Nanobody substitutions against the CRISPR-associated protein Csa5

Target, the type I-A Csa5 protein from Thermoprotei: MQPVRYSGLSEDEVSAVRSVARGLSYFARERVYGYVDRIANAFSVTTLRQVLTEFLRDLKSEQDRGADVFMPSAKDVETFLRIAERDLSIAKVVASLALAYSWTPRKEQEEVPEEQEGGGK

Starting nanobody, numbered sequentially along its chain: QVQLVESGGGLVQAGGSLKVSCAASGRTFSSFGMAWFRQAPGKEREFVSGINSYGRTYYADSVKGRFTISRDNTKNTVSLQMDSLKPEDTAVYYCAAKNHKNGYIIEEKYYRYWGQGTQVTVSS

Folding the sequences together gives this model.
């Protein structure tokens, strides 16, 4: 599931973008925070850094409360920001990946009742 | 659709150590948050320790520094190493699993699958 591809990234840079997207996916369905939209529509690296700082603070708070979240490393966040300095459109890529990750069926989403009620497999 | 079986309970003297383990059957073990809860006679069941699907660990204040939770996704097991045991640790210990997107690891109400429990008794 790769609706947008960004060629020219190293393996470390691709990994960093995916790491940030995975963390961001926790908030992808929470309109109250709006982080996905705010990141996608950031018009400068300065704004993007500010939004990321807020996002990571809130993500850390959720993690400390016991939410099952993926926390991007500081190294991955800085790598992502260096990509954004070269091409700010990477912010839209990471937002798209976060949405994709939030909608991709995961095994934990297999709580769908029909599997439990069907019994057979 | 997930079955959990605890083992390793028993009787141990205060200050001793014991390891309880939980074997999970079924698919998707790596996607579950796992936890240990305990219930002493006449008390409500309480959170002891948990480990989320990404490997981050959580501990109740009463066991922090003495208990260590770990998971092995290859063997579909979660273990709780209990050191410096006290008589107040005496309880039935339950292994539990929750879907990683539902709620917080420390809150019992989000756990869908439960083992039958294993007795841990710590003598003075």
């Amino acid at each position: 599931m790769q609706p947008v591809r960004y060629s020219g990234l190293s393996e470390d840079e691709v990994s960093a973008v995916r790491s940030v997207a995975r963390g961001l996916s926790y908030f992808a369905r929470e309109r109250v925070y709006g982080y996905v939209d705010r990141i996608a529509n950031a018009f400068s690296v300065t704004t993007l850094r500010q939004v990321l700082t807020e996002f990571l603070r809130d993500l850390k708070s959720e993690q400390d409360r016991g939410a099952d979240v993926f926390m991007p490393s500081a190294k991955d966040v800085e790598t992502f920001l260096r990509i954004a300095e070269r091409d700010l459109s990477i912010a839209k890529v990471v937002a798209s990946l976060a949405l994709a990750y939030s909608w991709t069926p995961r095994k934990e989403q297999e709580e769908v009742p029909e599997e439990q009620e069907g019994g057979g497999k | 659709q997930v079955q959990l079986v605890e083992s390793g309970g028993g009787l141990v003297q205060a200050g001793g150590s014991l390891k309880v383990s939980c074997a999970a059957s079924g698919r998707t073990f790596s996607s579950f948050g796992m936890a240990w809860f305990r219930q002493a006679p006449g008390k409500e069941r309480e959170f002891v320790s948990g480990i989320n699907s990404y490997g981050r660990t959580y501990y109740a204040d009463s066991v922090k520094g003495r208990f260590t939770i770990s998971r092995d996704n290859t063997k579909n097991t979660v273990s709780l190493q209990m050191d410096s045991l006290k008589p107040e640790d005496t309880a039935v210990y339950y292994c539990a699993a929750k879907n990683h997107k539902n709620g917080y690891i420390i809150e019992e109400k989000y756990y869908r699958y439960w083992g039958q429990g294993t007795q841990v008794t710590v003598s003075s």

The site centered on the target's Gly66–Phe70 loop, the helix before it and a second stretch around Glu108. Nothing here was measured; every structure and effect is a prediction.

Candidate 1. With phenylalanine in place of Ile106 in CDR3, predicted binding was stronger. Isoleucine had only grazed target Arg65, whereas the ring lay against both Arg65 and Gly66, probably covering that surface better. The pose shifted and binder Tyr104 lost its hydrogen bond to Arg65, but this became the current lead.

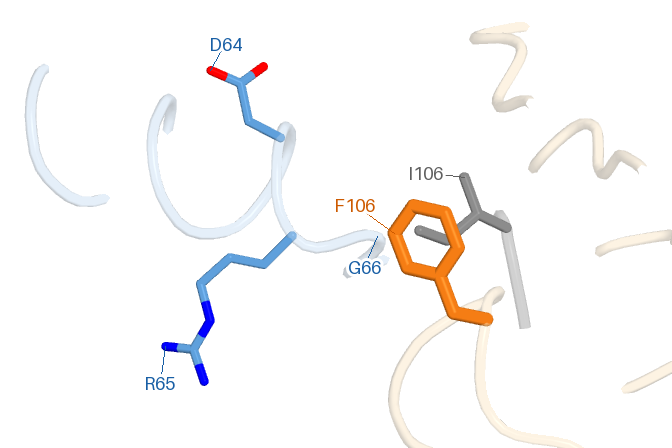
Phenylalanine (orange) in place of Ile106 (gray), with target Asp64, Arg65 and Gly66 (blue). Dashes in these pictures mark polar contacts in a single prediction; a bond that most other predictions lack is treated as absent in the text.

Candidate 2. Phenylalanine in place of Tyr54, arginine in place of Lys101 and glutamate in place of Ile105 were together computed to be very unfavorable. No reliable pose emerged. Tyr54 had rested on target Asp68, Val69, Phe70 and Arg106, and Ile105 had bonded backbone to backbone with target Gly66. Burying a charge there may have been costly, though no substitution was isolated.

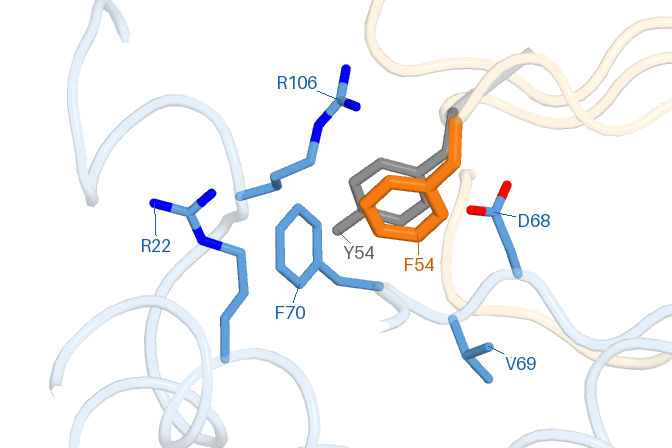
Phenylalanine in place of Tyr54, overlaid on the earlier pose near target Asp68, Val69 and Phe70.

Candidate 3. Glutamate in place of Tyr58 in CDR2 sharply decreased predicted affinity, leaving the pose uncertain. Tyrosine had hydrogen-bonded to the backbone of target Gln63 and covered Gly66. Glutamate has neither the ring nor the hydroxyl donor, which plausibly explained the loss.

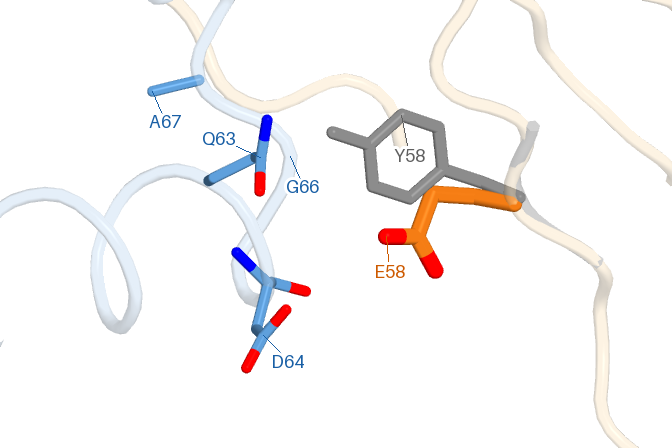
Glutamate in place of Tyr58, overlaid on the earlier pose near target Gln63 and Gly66.

Candidate 4. Aspartate in place of Ser53, arginine in place of Lys98, tyrosine in place of Asn99 and aspartate in place of Tyr113 were far inferior by the score. The nanobody could not be placed reliably. Only Ser53 had made steady contacts, hydrogen-bonding to target Asp68 and Arg106, so it was the likeliest suspect.

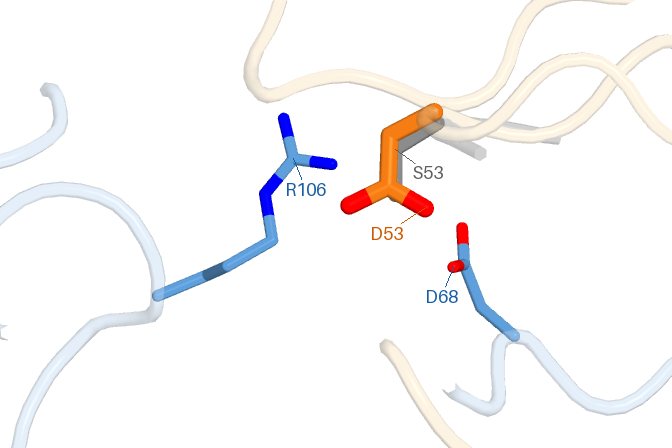
Aspartate in place of Ser53, overlaid on the earlier pose near target Asp68 and Arg106.

Candidate 5. Aspartate in place of Ser53, alone, was predicted to be very harmful. Again there was no dependable pose, so this substitution could have accounted for the previous result by itself. A hydroxyl can donate a hydrogen bond to target Asp68, whereas another carboxylate would be expected to repel it.

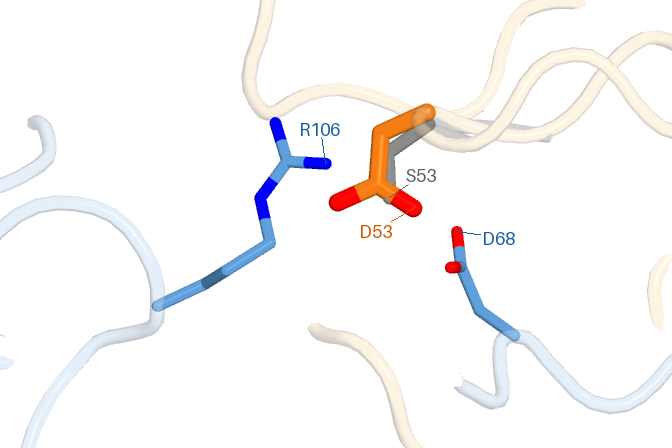
The single substitution of aspartate in place of Ser53, overlaid near target Asp68 and Arg106.

Candidate 6. With histidine in place of Asn99, tryptophan in place of Tyr104 and threonine in place of Ile105, predicted binding was much weaker. Tryptophan still touched target Arg65, Gly66 and Ala67 but lost tyrosine's hydrogen bond to Glu62. Threonine added a bond to the Gly66 backbone, and His99 made no lasting contact. Binder Lys101 also came near the like-charged target Arg29. The lost Glu62 bond was one plausible cause.

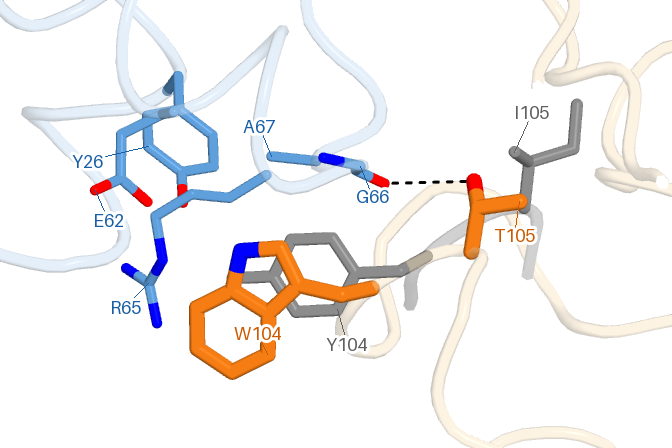
Tryptophan in place of Tyr104 and threonine in place of Ile105, with target Glu62, Arg65 and Gly66.

Candidate 7. Arginine in place of Lys98, asparagine in place of Gly103, leucine in place of Phe106 and lysine in place of Arg112 greatly decreased predicted affinity. The binding geometry was unresolved. Positions 98 and 112 had made no steady contact. Leucine removed the ring from target Arg65 and Gly66, while asparagine may have crowded the spot where glycine had brushed Gly66 and Ala67.

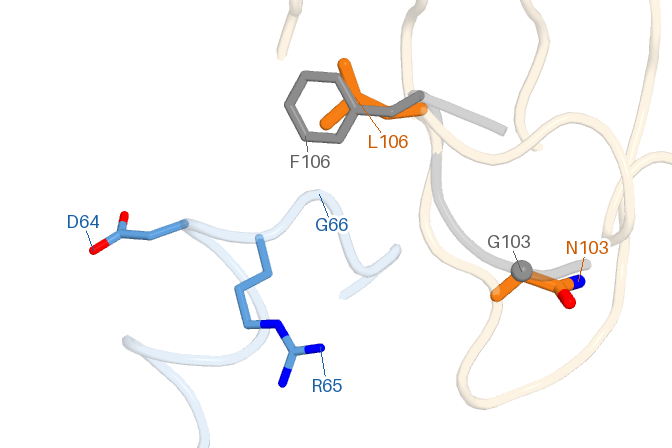
Leucine in place of Phe106 and asparagine in place of Gly103, overlaid near target Arg65 and Gly66.

Candidate 8. Threonine in place of Arg56, arginine in place of His100 and glutamine in place of Asn102 increased predicted affinity. In a shifted pose, Arg100 kept contact with target Asp68 and formed a salt bridge with Glu108, although it and binder Tyr54 no longer touched target Arg106. Thr56 still met target Gln63, giving up a salt bridge to Asp64 but escaping repulsion from Lys60. Gln102 had no stable partner. Better charge matching may have helped, and all three substitutions entered the current lead.

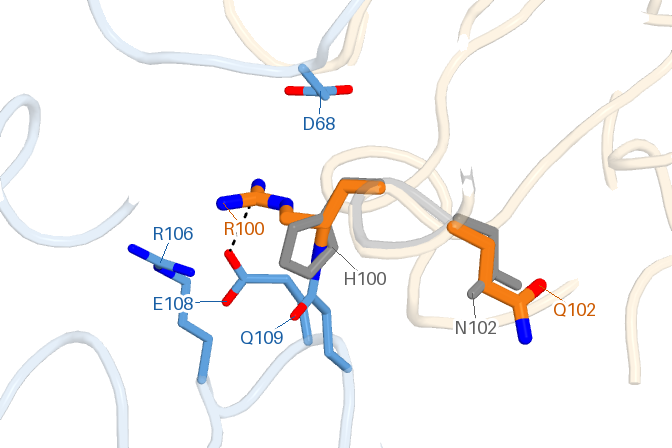
Arginine in place of His100 and glutamine in place of Asn102, with the old binder overlaid near target Asp68 and Glu108.

Candidate 9. Threonine in place of Ser53, lysine in place of Thr56, histidine in place of Asn99 and arginine in place of Lys101 were computed to be favorable. Thr53 kept serine's hydrogen bonds to target Asp68 and added close contact. His99, where asparagine had been unengaged, bonded to target Glu108 and touched Val112. Lys101 had only skimmed the target, but Arg101 bonded to its Thr104 and Ser102 backbone. These gains apparently outweighed placing Lys56 near target Lys60 and Arg101 near target Arg29. The set became the current lead.

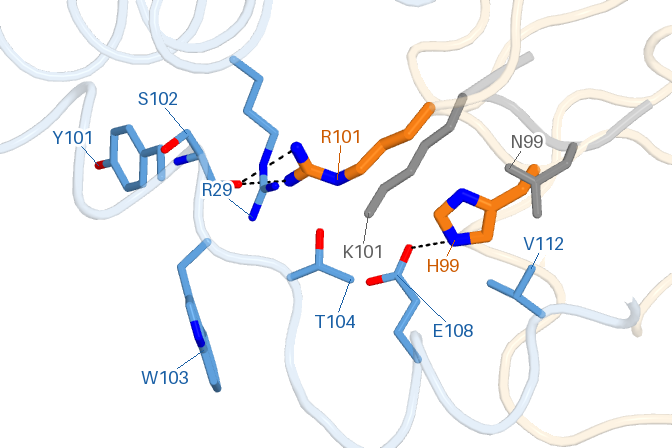
Arginine in place of Lys101 and histidine in place of Asn99, with target Arg29, Ser102, Thr104 and Glu108.

Candidate 10. Tyrosine in place of Asn52, lysine in place of Thr53, tyrosine in place of His99 and tryptophan in place of Phe106 were inferior by the score. Tyr52 and Trp106 gained hydrogen bonds to the target backbone around Arg65–Asp68. However, the pose moved: Lys53 disengaged, binder Tyr54 and Arg100 left target Asp68, and Tyr99 lacked histidine's bond to target Glu108. The new bonds seemingly did not repay these losses.

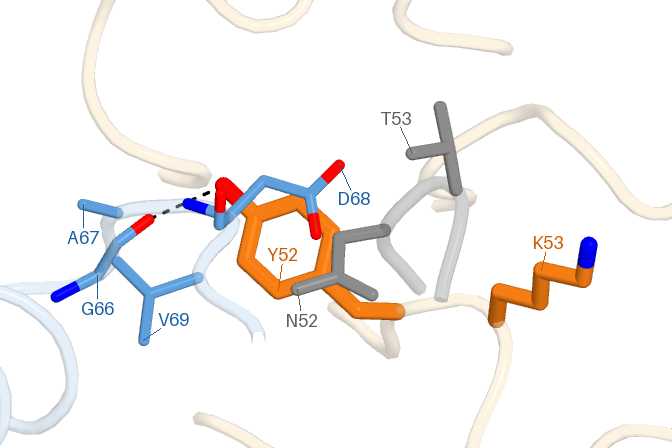
Tyrosine in place of Asn52 and lysine in place of Thr53, with target Gly66–Val69.

Candidate 11. Lysine in place of Phe32, valine in place of Tyr104 and glutamate in place of Phe106 made predicted binding far weaker. Tyr104 had been bonded to target Glu62 and Arg65, but valine scarcely reached Arg65. Neither Lys32 nor Glu106 held a contact. The shifted pose gained backbone bonds to target Gly66 and Ala67, yet stripping both CDR3 rings from this patch probably mattered more.

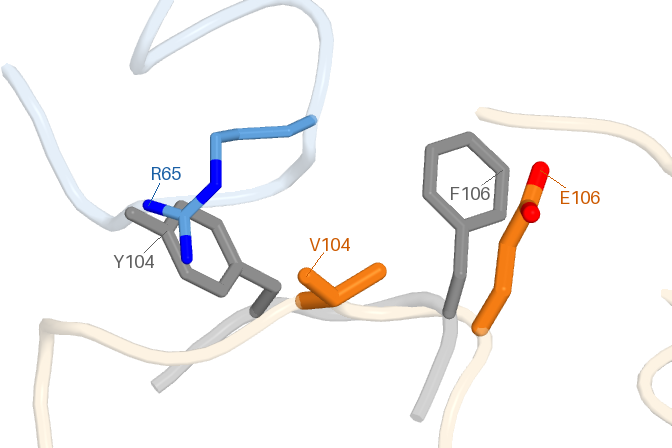
Valine in place of Tyr104 and glutamate in place of Phe106, with the old binder overlaid near target Arg65.

Candidate 12. Leucine in place of Asn52, serine in place of Thr53 and isoleucine in place of Arg100 were predicted to be strongly harmful. All three still met target Asp68 in an altered pose, but position 53 lost its backbone hydrogen bond and position 100 its salt bridge to target Glu108. Serine had served in earlier leads, so the greasy side chains beside a carboxylate seemed likelier causes.

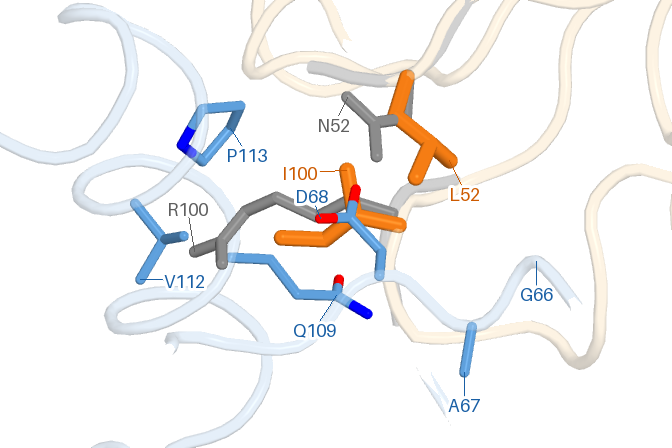
Isoleucine in place of Arg100 and leucine in place of Asn52, with the old binder overlaid near target Asp68.

Candidate 13. Glycine in place of Arg27, isoleucine in place of Tyr54, tryptophan in place of Tyr58 and glutamine in place of Arg101 were computed to be highly unfavorable. No trustworthy complex was obtained. The set removed a salt bridge to target Glu111, both CDR2 tyrosines flanking the target loop and the arginine bonded to target Ser102 and Thr104. Their shares could not be separated.

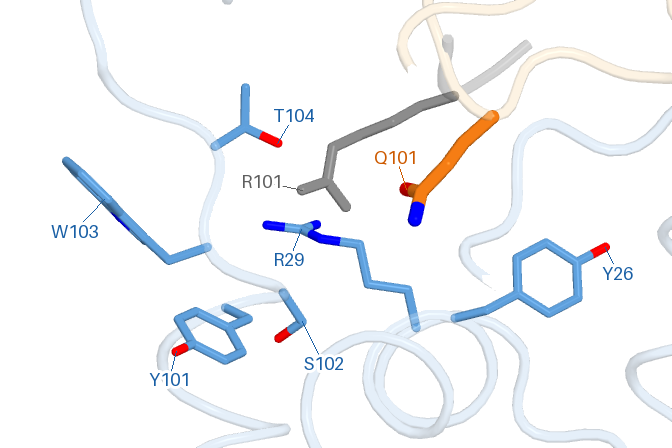
Glutamine in place of Arg101, overlaid on the earlier pose near target Arg29, Ser102 and Thr104.

Candidate 14. With serine in place of Lys56, aspartate in place of Gly103 and phenylalanine in place of Tyr104, predicted affinity decreased steeply. The pose was indeterminate. Phenylalanine lacked the hydroxyl for bonding to target Glu62 and Arg65, and aspartate may have crowded Gly66 and Ala67. Position 56, beside target Gln63, had already accepted a small residue and seemed less suspect.

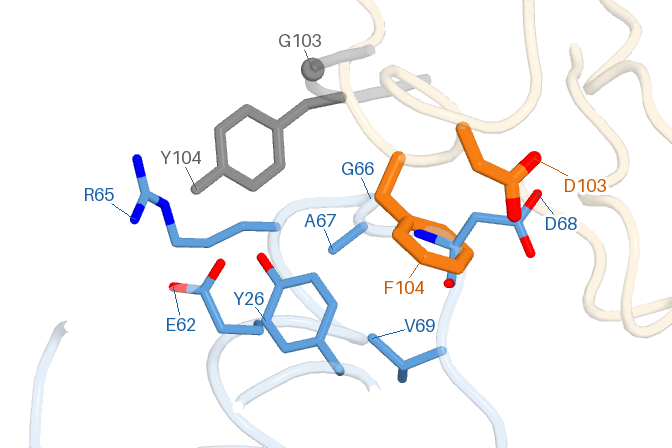
Phenylalanine in place of Tyr104 and aspartate in place of Gly103, overlaid near target Glu62 and Arg65–Ala67.

Candidate 15. Glutamate in place of Arg27, asparagine in place of Thr53 and aspartate in place of Tyr58 made predicted binding much weaker, with no settled pose. Glu27 reversed the charge that had paired with target Glu111, and Asn53 removed the hydroxyl facing target Asp68. Asp58 sacrificed the tyrosine at target Gln63 and Gly66, echoing candidate 3.

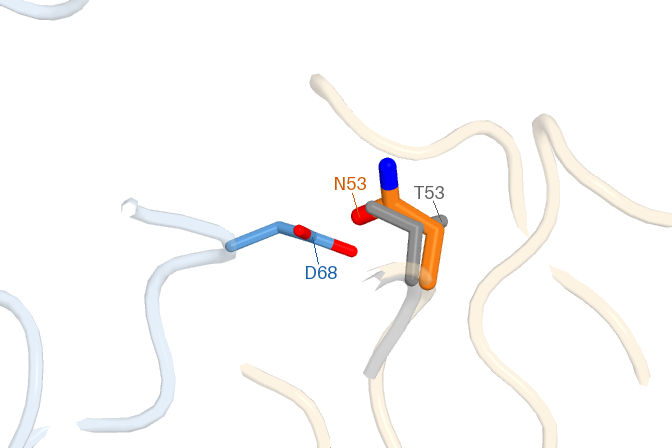
Asparagine in place of Thr53, overlaid on the earlier pose near target Asp68.

The best design overall was candidate 9: QVQLVESGGGLVQAGGSLKVSCAASGRTFSSFGMAWFRQAPGKEREFVSGINTYGKTYYADSVKGRFTISRDNTKNTVSLQMDSLKPEDTAVYYCAAKHRRQGYIFEEKYYRYWGQGTQVTVSS

It carried Thr53, Lys56, His99, Arg100, Arg101, Gln102 and Phe106. It was far superior to the start by the score, although its modelled interface was only moderately confident.

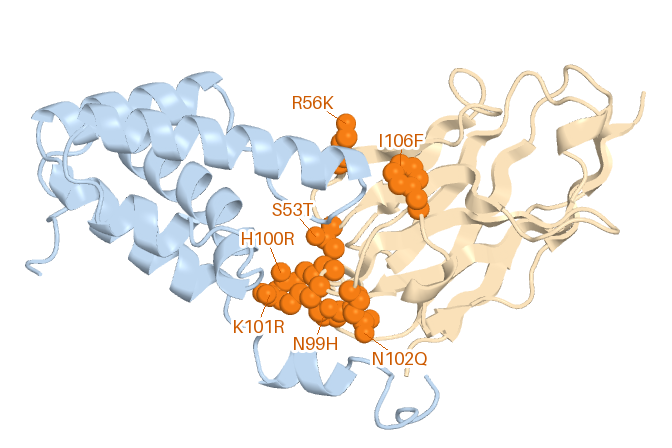
The final complex, with the target pale blue, the binder pale orange and side chains differing from the start as orange spheres.

The predictions favored a binder that gripped the target's Glu62–Phe70 segment with aromatic rings and hydroxyls. That meant tyrosine at 58 for target Gln63 and Gly66, tyrosine at 104 for Glu62 and Arg65, phenylalanine at 106 over Arg65 and Gly66, and serine or threonine at 53 for Asp68. Tyr54, Gly103 and Ile105 stayed in every lead. Toward the target's far end, the favored design paired His99 and Arg100 with Glu108, Arg27 with Glu111, and Arg101 with Ser102 and Thr104. Position 56 tolerated several side chains.

The clearest things to avoid, by these predictions, were acidic residues at 53 and 58, each very harmful alone. Replacing Tyr104, enlarging Gly103 or putting aliphatic residues beside target Asp68 also accompanied large predicted losses, but only in combination with other substitutions.